Mutating a nanobody against a bacterial acylphosphatase

The target was a bacterial acylphosphatase: MKRFRCYFSGRVQGVGFRFYVERAALGFPGLTGFVRNLADGRVEVVAEAEGPVLDAFLEALRGGDLGRNVRRLEVLEEKATGAFADFRITF

The starting nanobody, numbered sequentially along its chain, was: QVQLVESGGGLVQVGGSLRLSCVVSGSRSSLKFMGWYRQAPGKRREMVADILGEKGKLYAGSVKGRFTISRDNAKKTSYLQMNNVKPEDTGVYYCRLFEGGWYWGQGTQVTVSS

Modelled complex:
């Protein structure tokens, strides 16, 4: 069980990116966390799951039509806490 | 429009083997995120095996060592090889794919008999 804190930069706000993240997340086994817009124009994704699941999740987010809008992805590994019951869009 | 069609289900004796196939149509990309799920009567649909991108595979603990997931990207097909089947493997088996969203097949019945 790991936690990734991810920052997506580029044309990622106002284009449906958070909904795409949520849709993807809901299908990955045991994945919990949140996605939100940041005031500086980035999108923050915090996700907890087994390591291989997190890797696949990030690969899925970088693909597809909306993945082309991402100019930079920063990923920080943190200790998983089990703090999330599901995956949600937050504010 | 992406569609998934499962086949290969049926009756199999305890300890036997069965191979399920899932043919994908309408997809324009590789089959990077495919999986097999199953649902027994009165139970929730549960993960059996997932292909997680180019290299990753994940198996439920109850099938590890007995089932093998694979794919043939040229044929747009995923396979689930079920060996040494047990009564608890009985259920409807669904394949699924992530391609801009999650897509599911209609399912194929597997029944394990003694």
């Amino acid at each position: 069980m790991k936690r990734f804190r991810c920052y997506f930069s580029g044309r990622v706000q106002g284009v449906g990116f958070r909904f795409y993240v949520e849709r993807a997340a809901l299908g990955f086994p045991g994945l919990t966390g949140f996605v939100r817009n940041l005031a500086d124009g980035r999108v923050e994704v915090v996700a907890e799951a087994e390591g291989p699941v997190l890797d696949a999740f990030l690969e899925a987010l970088r693909g597809g039509d909306l993945g082309r809008n991402v100019r930079r992805l920063e990923v920080l590994e943190e200790k998983a806490t089990g703090a999330f019951a599901d995956f949600r869009i937050t504010f | 429009q992406v569609q998934l069609v499962e086949s290969g289900g049926g009756l199999v004796q305890v300890g036997g083997s069965l191979r399920l196939s899932c043919v994908v149509s309408g997809s324009r990309s590789s089959l990077k995120f495919m999986g097999w799920y199953r649902q027994a009567p009165g139970k929730r649909r549960e993960m059996v095996a997932d292909i997680l991108g180019e290299k990753g595979k994940l198996y439920a603990g109850s099938v590890k060592g007995r089932f093998t997931i694979s794919r043939d990207n040229a044929k747009k097909t995923s396979y689930l090889q079920m060996n040494n089947v047990k009564p608890e493997d009985t259920g409807v088996y669904y394949c699924r794919l992530f391609e801009g969203g999650w897509y599911w097949g209609q399912g194929t019945q597997v029944t394990v008999s003694s």

Every structure and every effect on binding described here was computed, not measured.

1. The first design combined p.Phe33Tyr in CDR1 with p.Leu58Pro in CDR2. The nanobody's Phe33 had rested against target Phe28, Ala56, Glu59 and Ala60, and its Leu58 against Pro29. The mutant was predicted to bind less avidly than the starting nanobody, which remained the incumbent, our best design so far. Tyr33 hydrogen-bonded to Glu59 but left Phe28, and Pro58 made no lasting contact. Elsewhere, binder Lys55 reached target Asp55 and Ala56, while binder Phe98 lost Tyr20. The lost nonpolar packing may have outweighed the gains.

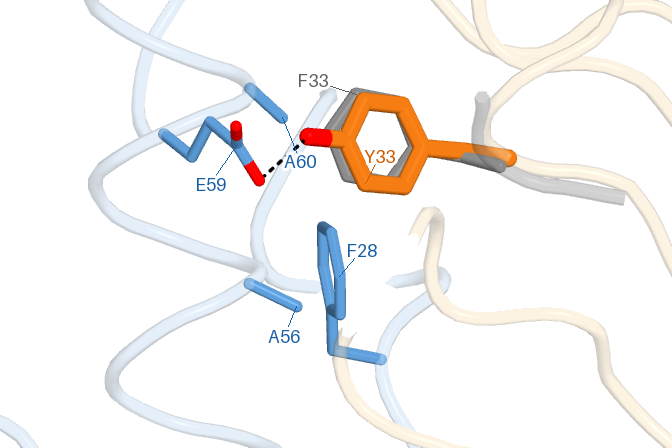
Here p.Phe33Tyr is shown with target Phe28, Ala56, Glu59 and Ala60, the old side chain in gray, the new in orange and the target's residues in blue. These views use one predicted model apiece and draw its polar contacts as dashes; a bond that most other predictions lack is treated as absent in the text.

2. Next came p.Gly53Arg, at a CDR2 glycine that only grazed target Glu59. The modelled association deteriorated sharply, and the incumbent stayed. No reliable complex emerged. Despite the nearby opposite charge, arginine may have been too bulky, or the loop may have needed glycine's backbone freedom.

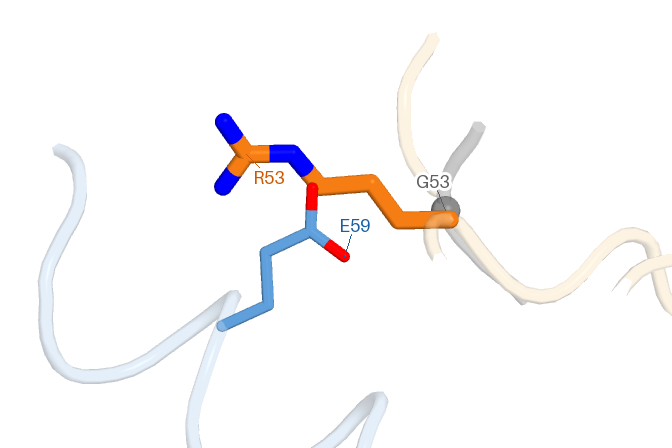
The p.Gly53Arg variant is overlaid on the incumbent's pose, beside target Glu59.

3. This design paired p.Leu52Ile in CDR2 with p.Arg96Val in CDR3. Leu52 had packed against target Val53 and Ala56, and Arg96 had hydrogen-bonded to the backbone of Gly27. The predicted verdict was strongly destabilizing for binding, and both were dropped. The model could not place the nanobody with confidence. Valine cannot make arginine's side-chain hydrogen bond, and isoleucine branches closer to the backbone than leucine, so either could have been responsible.

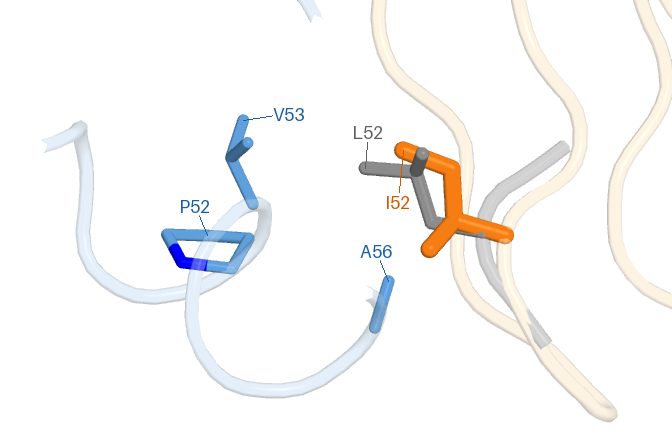
The p.Leu52Ile mutation is superimposed on the incumbent's pose, with target Pro52, Val53 and Ala56.

4. Here p.Phe33Ile and p.Leu58Ile replaced the ring lying on target Phe28, Ala56, Glu59 and Ala60 and the leucine on Pro29. Predicted engagement persisted about unchanged, and the incumbent kept its place. Ile33 retained only Phe28 and Ala56, while Ile58 still met Pro29. Preserving these hydrophobic contacts was apparently enough, even without a ring.

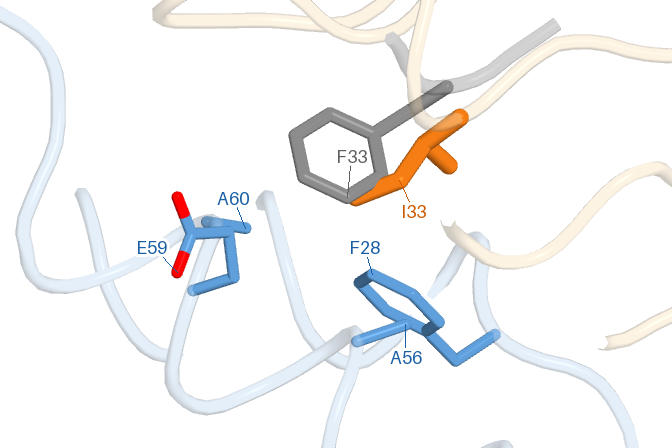
This view shows p.Phe33Ile among target Phe28, Ala56, Glu59 and Ala60.

5. The single mutation p.Leu52Ser altered the leucine that lay against target Val53 and Ala56. With it in place, the binder was predicted to underperform the incumbent badly, and it was set aside. No dependable binding arrangement was found. Small, polar serine probably could not cover that nonpolar stretch of helix as leucine had.

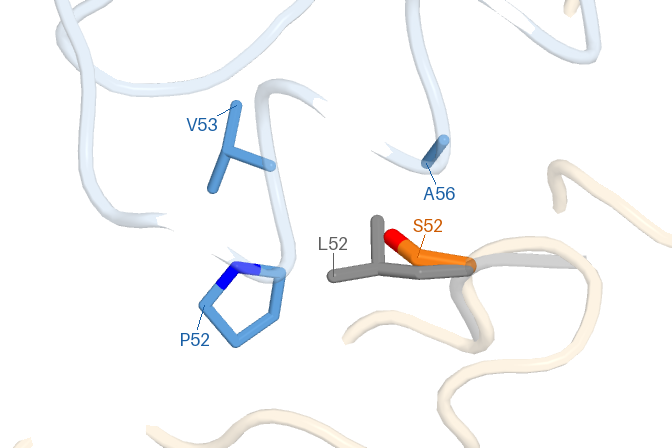
The p.Leu52Ser variant is laid over the incumbent's pose, near target Pro52, Val53 and Ala56.

6. We then come to p.Phe33Val, again at the ring touching target Phe28, Ala56, Glu59 and Ala60. Its computed standing was below the incumbent's, so Phe33 stayed. The complex could not be modelled reliably. Valine is just one carbon smaller than the isoleucine tolerated in design 4, which suggested that this position needed a minimum hydrophobic reach.

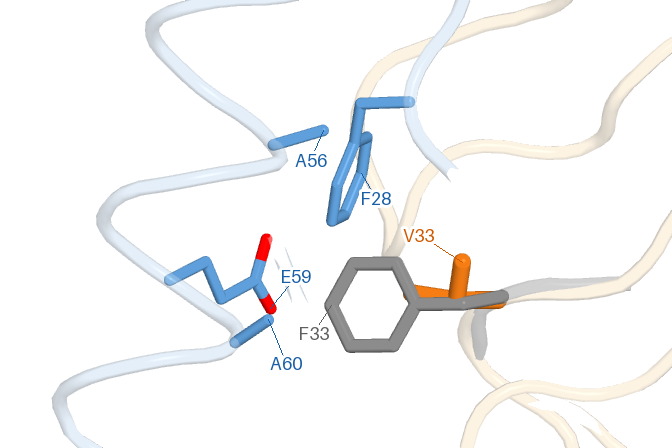
The p.Phe33Val variant is placed on the incumbent's pose, with target Phe28, Ala56, Glu59 and Ala60.

7. Two CDR2 mutations came together, p.Gly53Ser and p.Leu58Tyr, where glycine had brushed target Glu59 and leucine had leaned on Pro29. The mutant was expected to bind less avidly than the incumbent and was not kept. Its position on the target was uncertain. A second loss involving Gly53 fitted a preference for glycine, although the larger tyrosine might equally have been the cause.

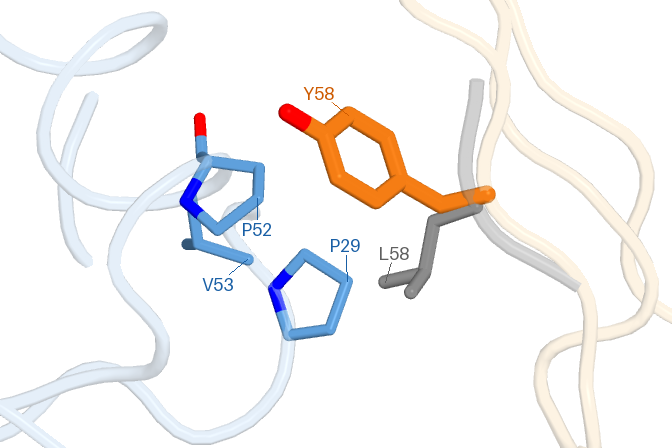
An overlay on the incumbent's pose shows p.Leu58Tyr with target Pro29, Pro52 and Val53.

8. In CDR3, p.Gly100Phe was joined by p.Trp102Phe. The backbone of Gly100 had hydrogen-bonded to target Arg23. Trp102 had hydrogen-bonded to the backbone of Arg23 and Ala24 and packed against Gly27 and Phe28. The predicted association deteriorated severely, leaving the incumbent in place. No trustworthy complex resulted. Phenylalanine lacks tryptophan's ring NH, a plausible cost, though new bulk at 100 could also have interfered.

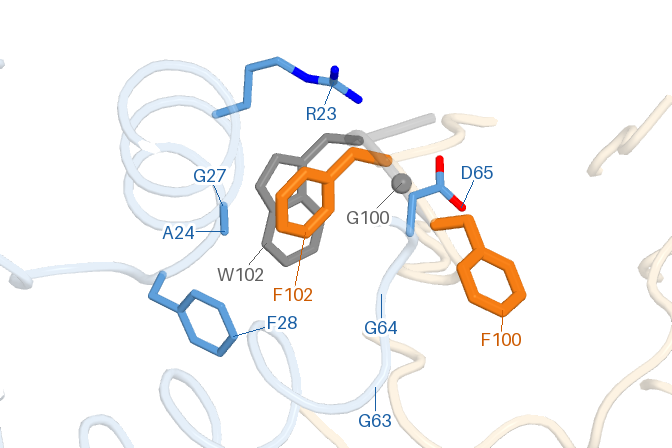
Both p.Gly100Phe and p.Trp102Phe appear with target Arg23, Ala24, Gly27, Phe28 and Gly63 to Asp65.

9. The pair p.Arg96Ser and p.Trp102Tyr changed two neighbors on one target helix: arginine had bonded to the Gly27 backbone, and tryptophan to that of Arg23 and Ala24. The computed effect on binding was heavily destabilizing, and neither was retained. The nanobody found no convincing placement. Serine is much shorter than arginine, and tyrosine holds its donor elsewhere than tryptophan, so both anchors may have gone.

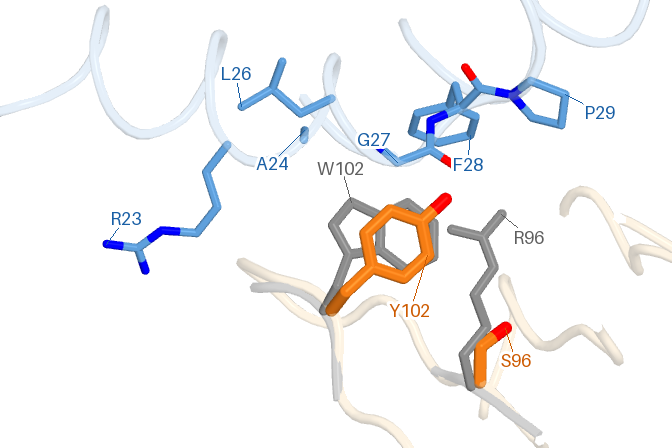
The mutations p.Arg96Ser and p.Trp102Tyr are overlaid on the incumbent's pose, with target Arg23, Ala24 and Leu26 to Pro29.

10. This design carried p.Glu54Lys in CDR2 and p.Gly100Asn in CDR3. Glu54 had scarcely met target Glu59, and Gly100 had bonded through its backbone to Arg23. Predicted engagement intensified, and this became the incumbent. Lys54 packed against Glu59 and hydrogen-bonded to it through its own backbone. Asn100 kept the Arg23 bond, nestled against Asp65 and hydrogen-bonded to its side chain and backbone, although binder Phe98 lost Tyr20. Removing a negative charge near Glu59 and offering Asp65 an amide could each have helped.

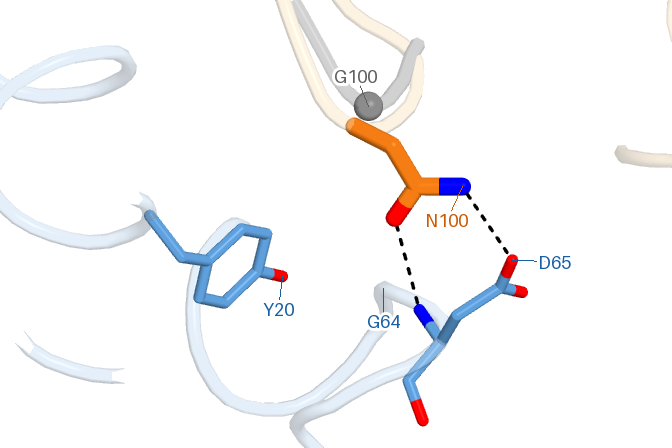
This close-up shows p.Gly100Asn with target Tyr20, Gly64 and Asp65.

11. On that background came p.Asn100Phe and p.Trp102Phe, replacing the partner of target Arg23 and Asp65 and the tryptophan spanning Arg23, Ala24, Gly27 and Phe28. The binder was predicted to underperform the incumbent by a wide margin and was discarded. As in design 8, no reliable complex formed. Neither phenylalanine side chain could donate a hydrogen bond, which probably mattered.

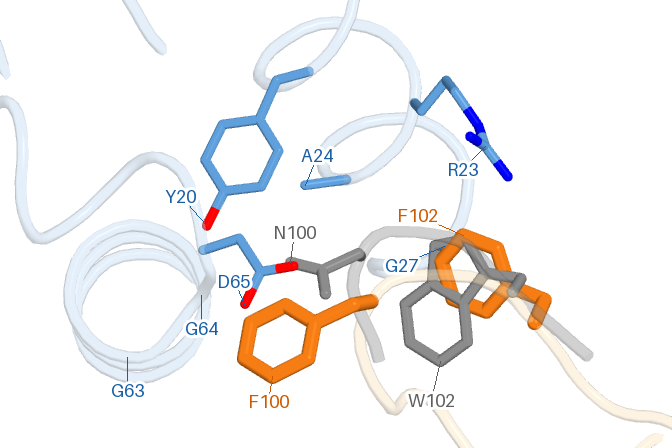
The mutations p.Asn100Phe and p.Trp102Phe are drawn with target residues including Tyr20, Arg23, Ala24, Gly27 and Asp65.

12. Next were p.Lys57Thr in CDR2 and p.Phe98Trp in CDR3. Lys57 had no stable target contact, while Phe98 sat on target Ala24 and Ala60. In the prediction this pair outranked the incumbent and succeeded it. Thr57 stayed clear of the target. Trp98 kept both alanines, added Tyr20 and Arg23, and hydrogen-bonded to the Ala60 backbone. Its larger ring and NH donor offered the likelier explanation, though neither mutation was tested alone.

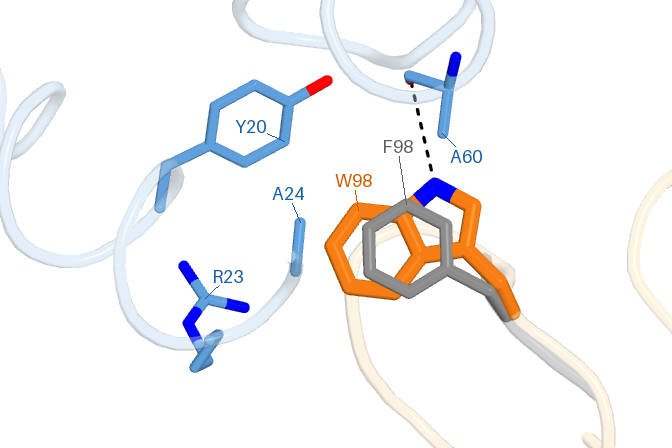
Here p.Phe98Trp is seen among target Tyr20, Arg23, Ala24 and Ala60.

13. The combination of p.Phe33Val and p.Trp102Tyr changed two rings that shared target Phe28, with Phe33 also covering Ala56, Glu59 and Ala60, and Trp102 covering Arg23, Ala24 and Gly27. The mutant was expected to bind far less avidly, so the incumbent stood. Its binding geometry was unresolved. Valine alone had produced a milder predicted loss on the starting background, hinting that tyrosine added a cost of its own.

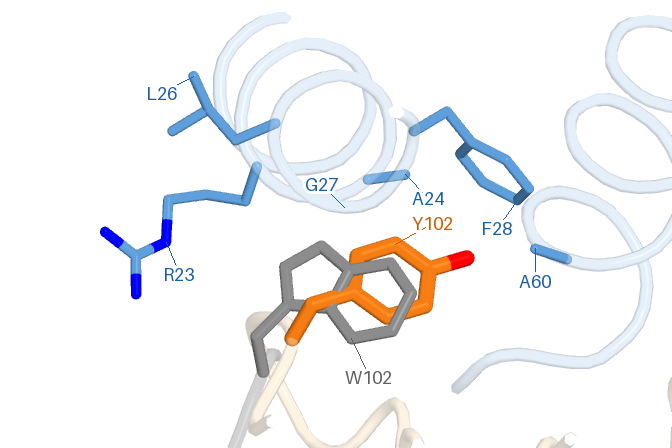
The p.Trp102Tyr mutation is shown with target Arg23, Ala24, Leu26, Gly27, Phe28 and Ala60.

14. The lone mutation p.Met34Val concerned a CDR1 residue with no persistent target contact. The modelled association improved, giving a new incumbent. Val34 made no lasting contact either, so the interface did not explain the gain. This position usually faces a nanobody's core, and valine might have adjusted the support for neighboring Phe33.

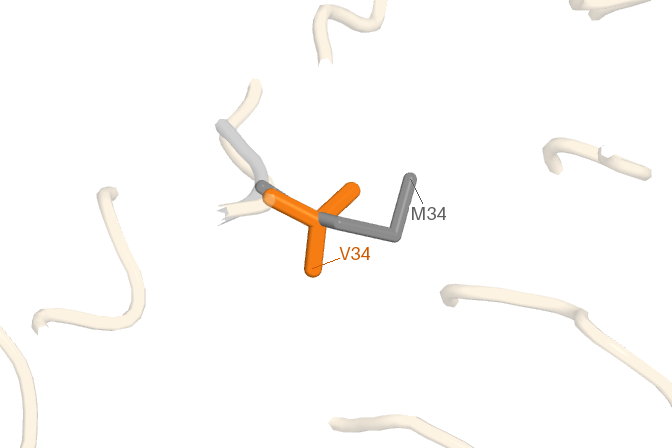
The p.Met34Val site is shown, with no target residue close enough to draw.

15. Then came p.Ser30Asp in CDR1 and p.Gly56Thr in CDR2, where neither original residue had steadily touched the target. The predicted verdict was stabilizing for binding, and both were carried forward. Asp30 remained out of contact and Thr56 just skimmed target Pro52, while binder Leu52 lost Ala56 and binder Lys55 lost Asp55. These contacts did not account for the improvement; a change in loop shape was one possibility.

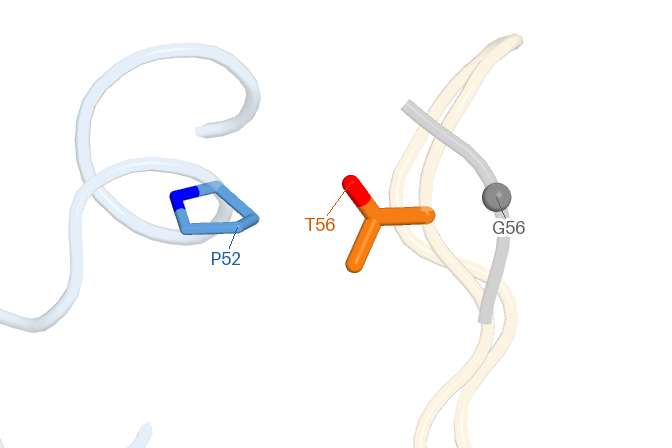
This view shows p.Gly56Thr beside target Pro52.

16. This design coupled p.Leu52Phe with p.Trp102Met. Leu52 by now lay against target Phe28, which Trp102 also touched, along with Arg23, Ala24 and Gly27. Predicted engagement waned drastically, and the incumbent was kept. No credible pose was obtained. Methionine is hydrophobic but offers neither a flat ring nor a side-chain donor, and phenylalanine at 52 may have crowded the interface.

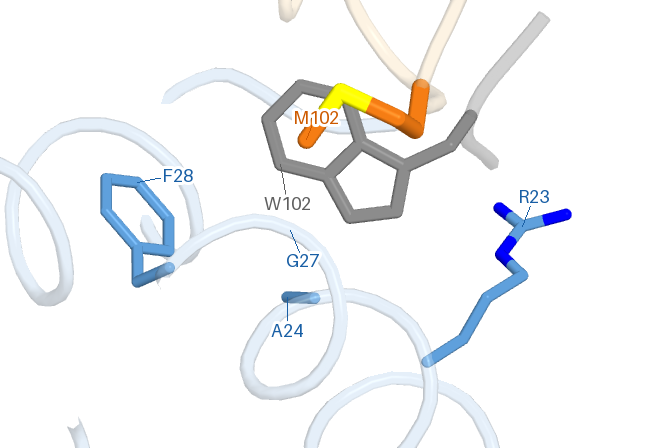
The p.Trp102Met mutation appears with target Arg23, Ala24, Gly27 and Phe28.

17. The mutations p.Trp98Asp and p.Trp102His replaced the tryptophan on target Tyr20, Arg23, Ala24 and Ala60 and the one on Arg23, Ala24, Gly27 and Phe28. The binder was predicted to fall far short of the incumbent and was rejected. The model could not settle on a complex. Aspartate would bring a charge to a largely nonpolar patch, and histidine, although a donor, would cover less surface.

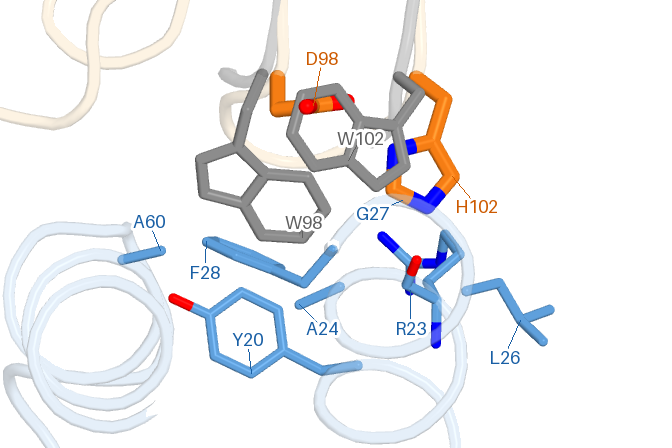
Both p.Trp98Asp and p.Trp102His are overlaid on the incumbent's pose, with target residues including Tyr20, Arg23, Ala24, Phe28 and Ala60.

18. Here p.Phe33Tyr accompanied p.Asn100Ala. Phe33 had contacted target Phe28, Ala56, Glu59 and Ala60, and Asn100 had bonded to Arg23 and Asp65. The computed standing was below that of the incumbent, which remained. Tyr33 kept Phe28, Ala56 and Ala60 and bonded to the Ala60 backbone, but left Glu59. Ala100 merely brushed Tyr20, Arg23 and Gly64, and binder Lys54 lost its backbone bond to Glu59. Losing the asparagine's hydrogen bonds was a likely cost, though tyrosine may have contributed.

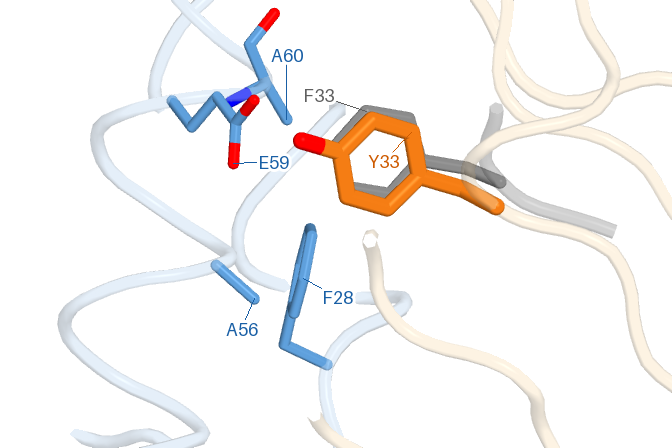
This close-up shows p.Phe33Tyr with target Phe28, Ala56, Glu59 and Ala60.

The best overall was design 15, carrying p.Ser30Asp, p.Met34Val, p.Glu54Lys, p.Gly56Thr, p.Lys57Thr, p.Phe98Trp and p.Gly100Asn. It was predicted to bind far better than the starting nanobody, with a confidently modelled interface.

Its sequence was: QVQLVESGGGLVQVGGSLRLSCVVSGSRSDLKFVGWYRQAPGKRREMVADILGKKTTLYAGSVKGRFTISRDNAKKTSYLQMNNVKPEDTGVYYCRLWENGWYWGQGTQVTVSS

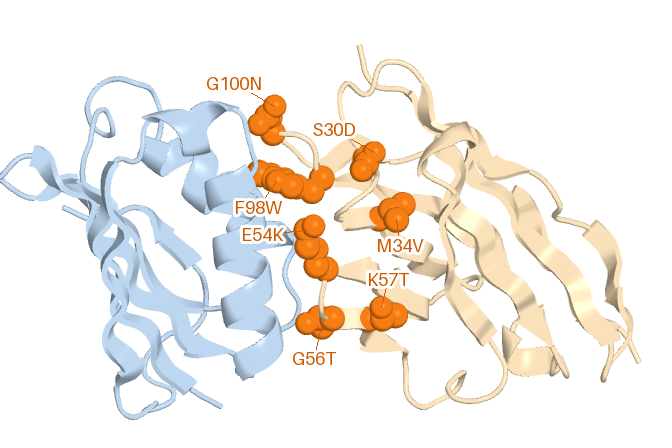
The whole final complex shows the target in pale blue, the binder in pale orange and the side chains that differ from the start as orange spheres.

So what did this target want? The predictions favored broad rings that could also hydrogen-bond to the backbone of its helices: binder Trp98 over Tyr20, Arg23, Ala24 and Ala60, and binder Trp102 over Arg23, Ala24, Gly27 and Phe28. They favored sizeable hydrophobic residues at binder positions 33 and 52, both beside target Phe28, with phenylalanine or possibly isoleucine at 33 and leucine at 52. Among polar partners, they favored Arg96 for the target's Gly27 backbone, Asn100 for its Arg23 and Asp65, and Lys54 against its Glu59. Val34 helped in the model without touching the target.

The clearest mutations to avoid, each predicted to weaken binding by itself, were valine at 33, serine at 52 and arginine at 53. Every design that replaced Arg96 or Trp102 also suffered a large predicted loss. Those always carried a second mutation, but the predictions favored leaving both residues in place.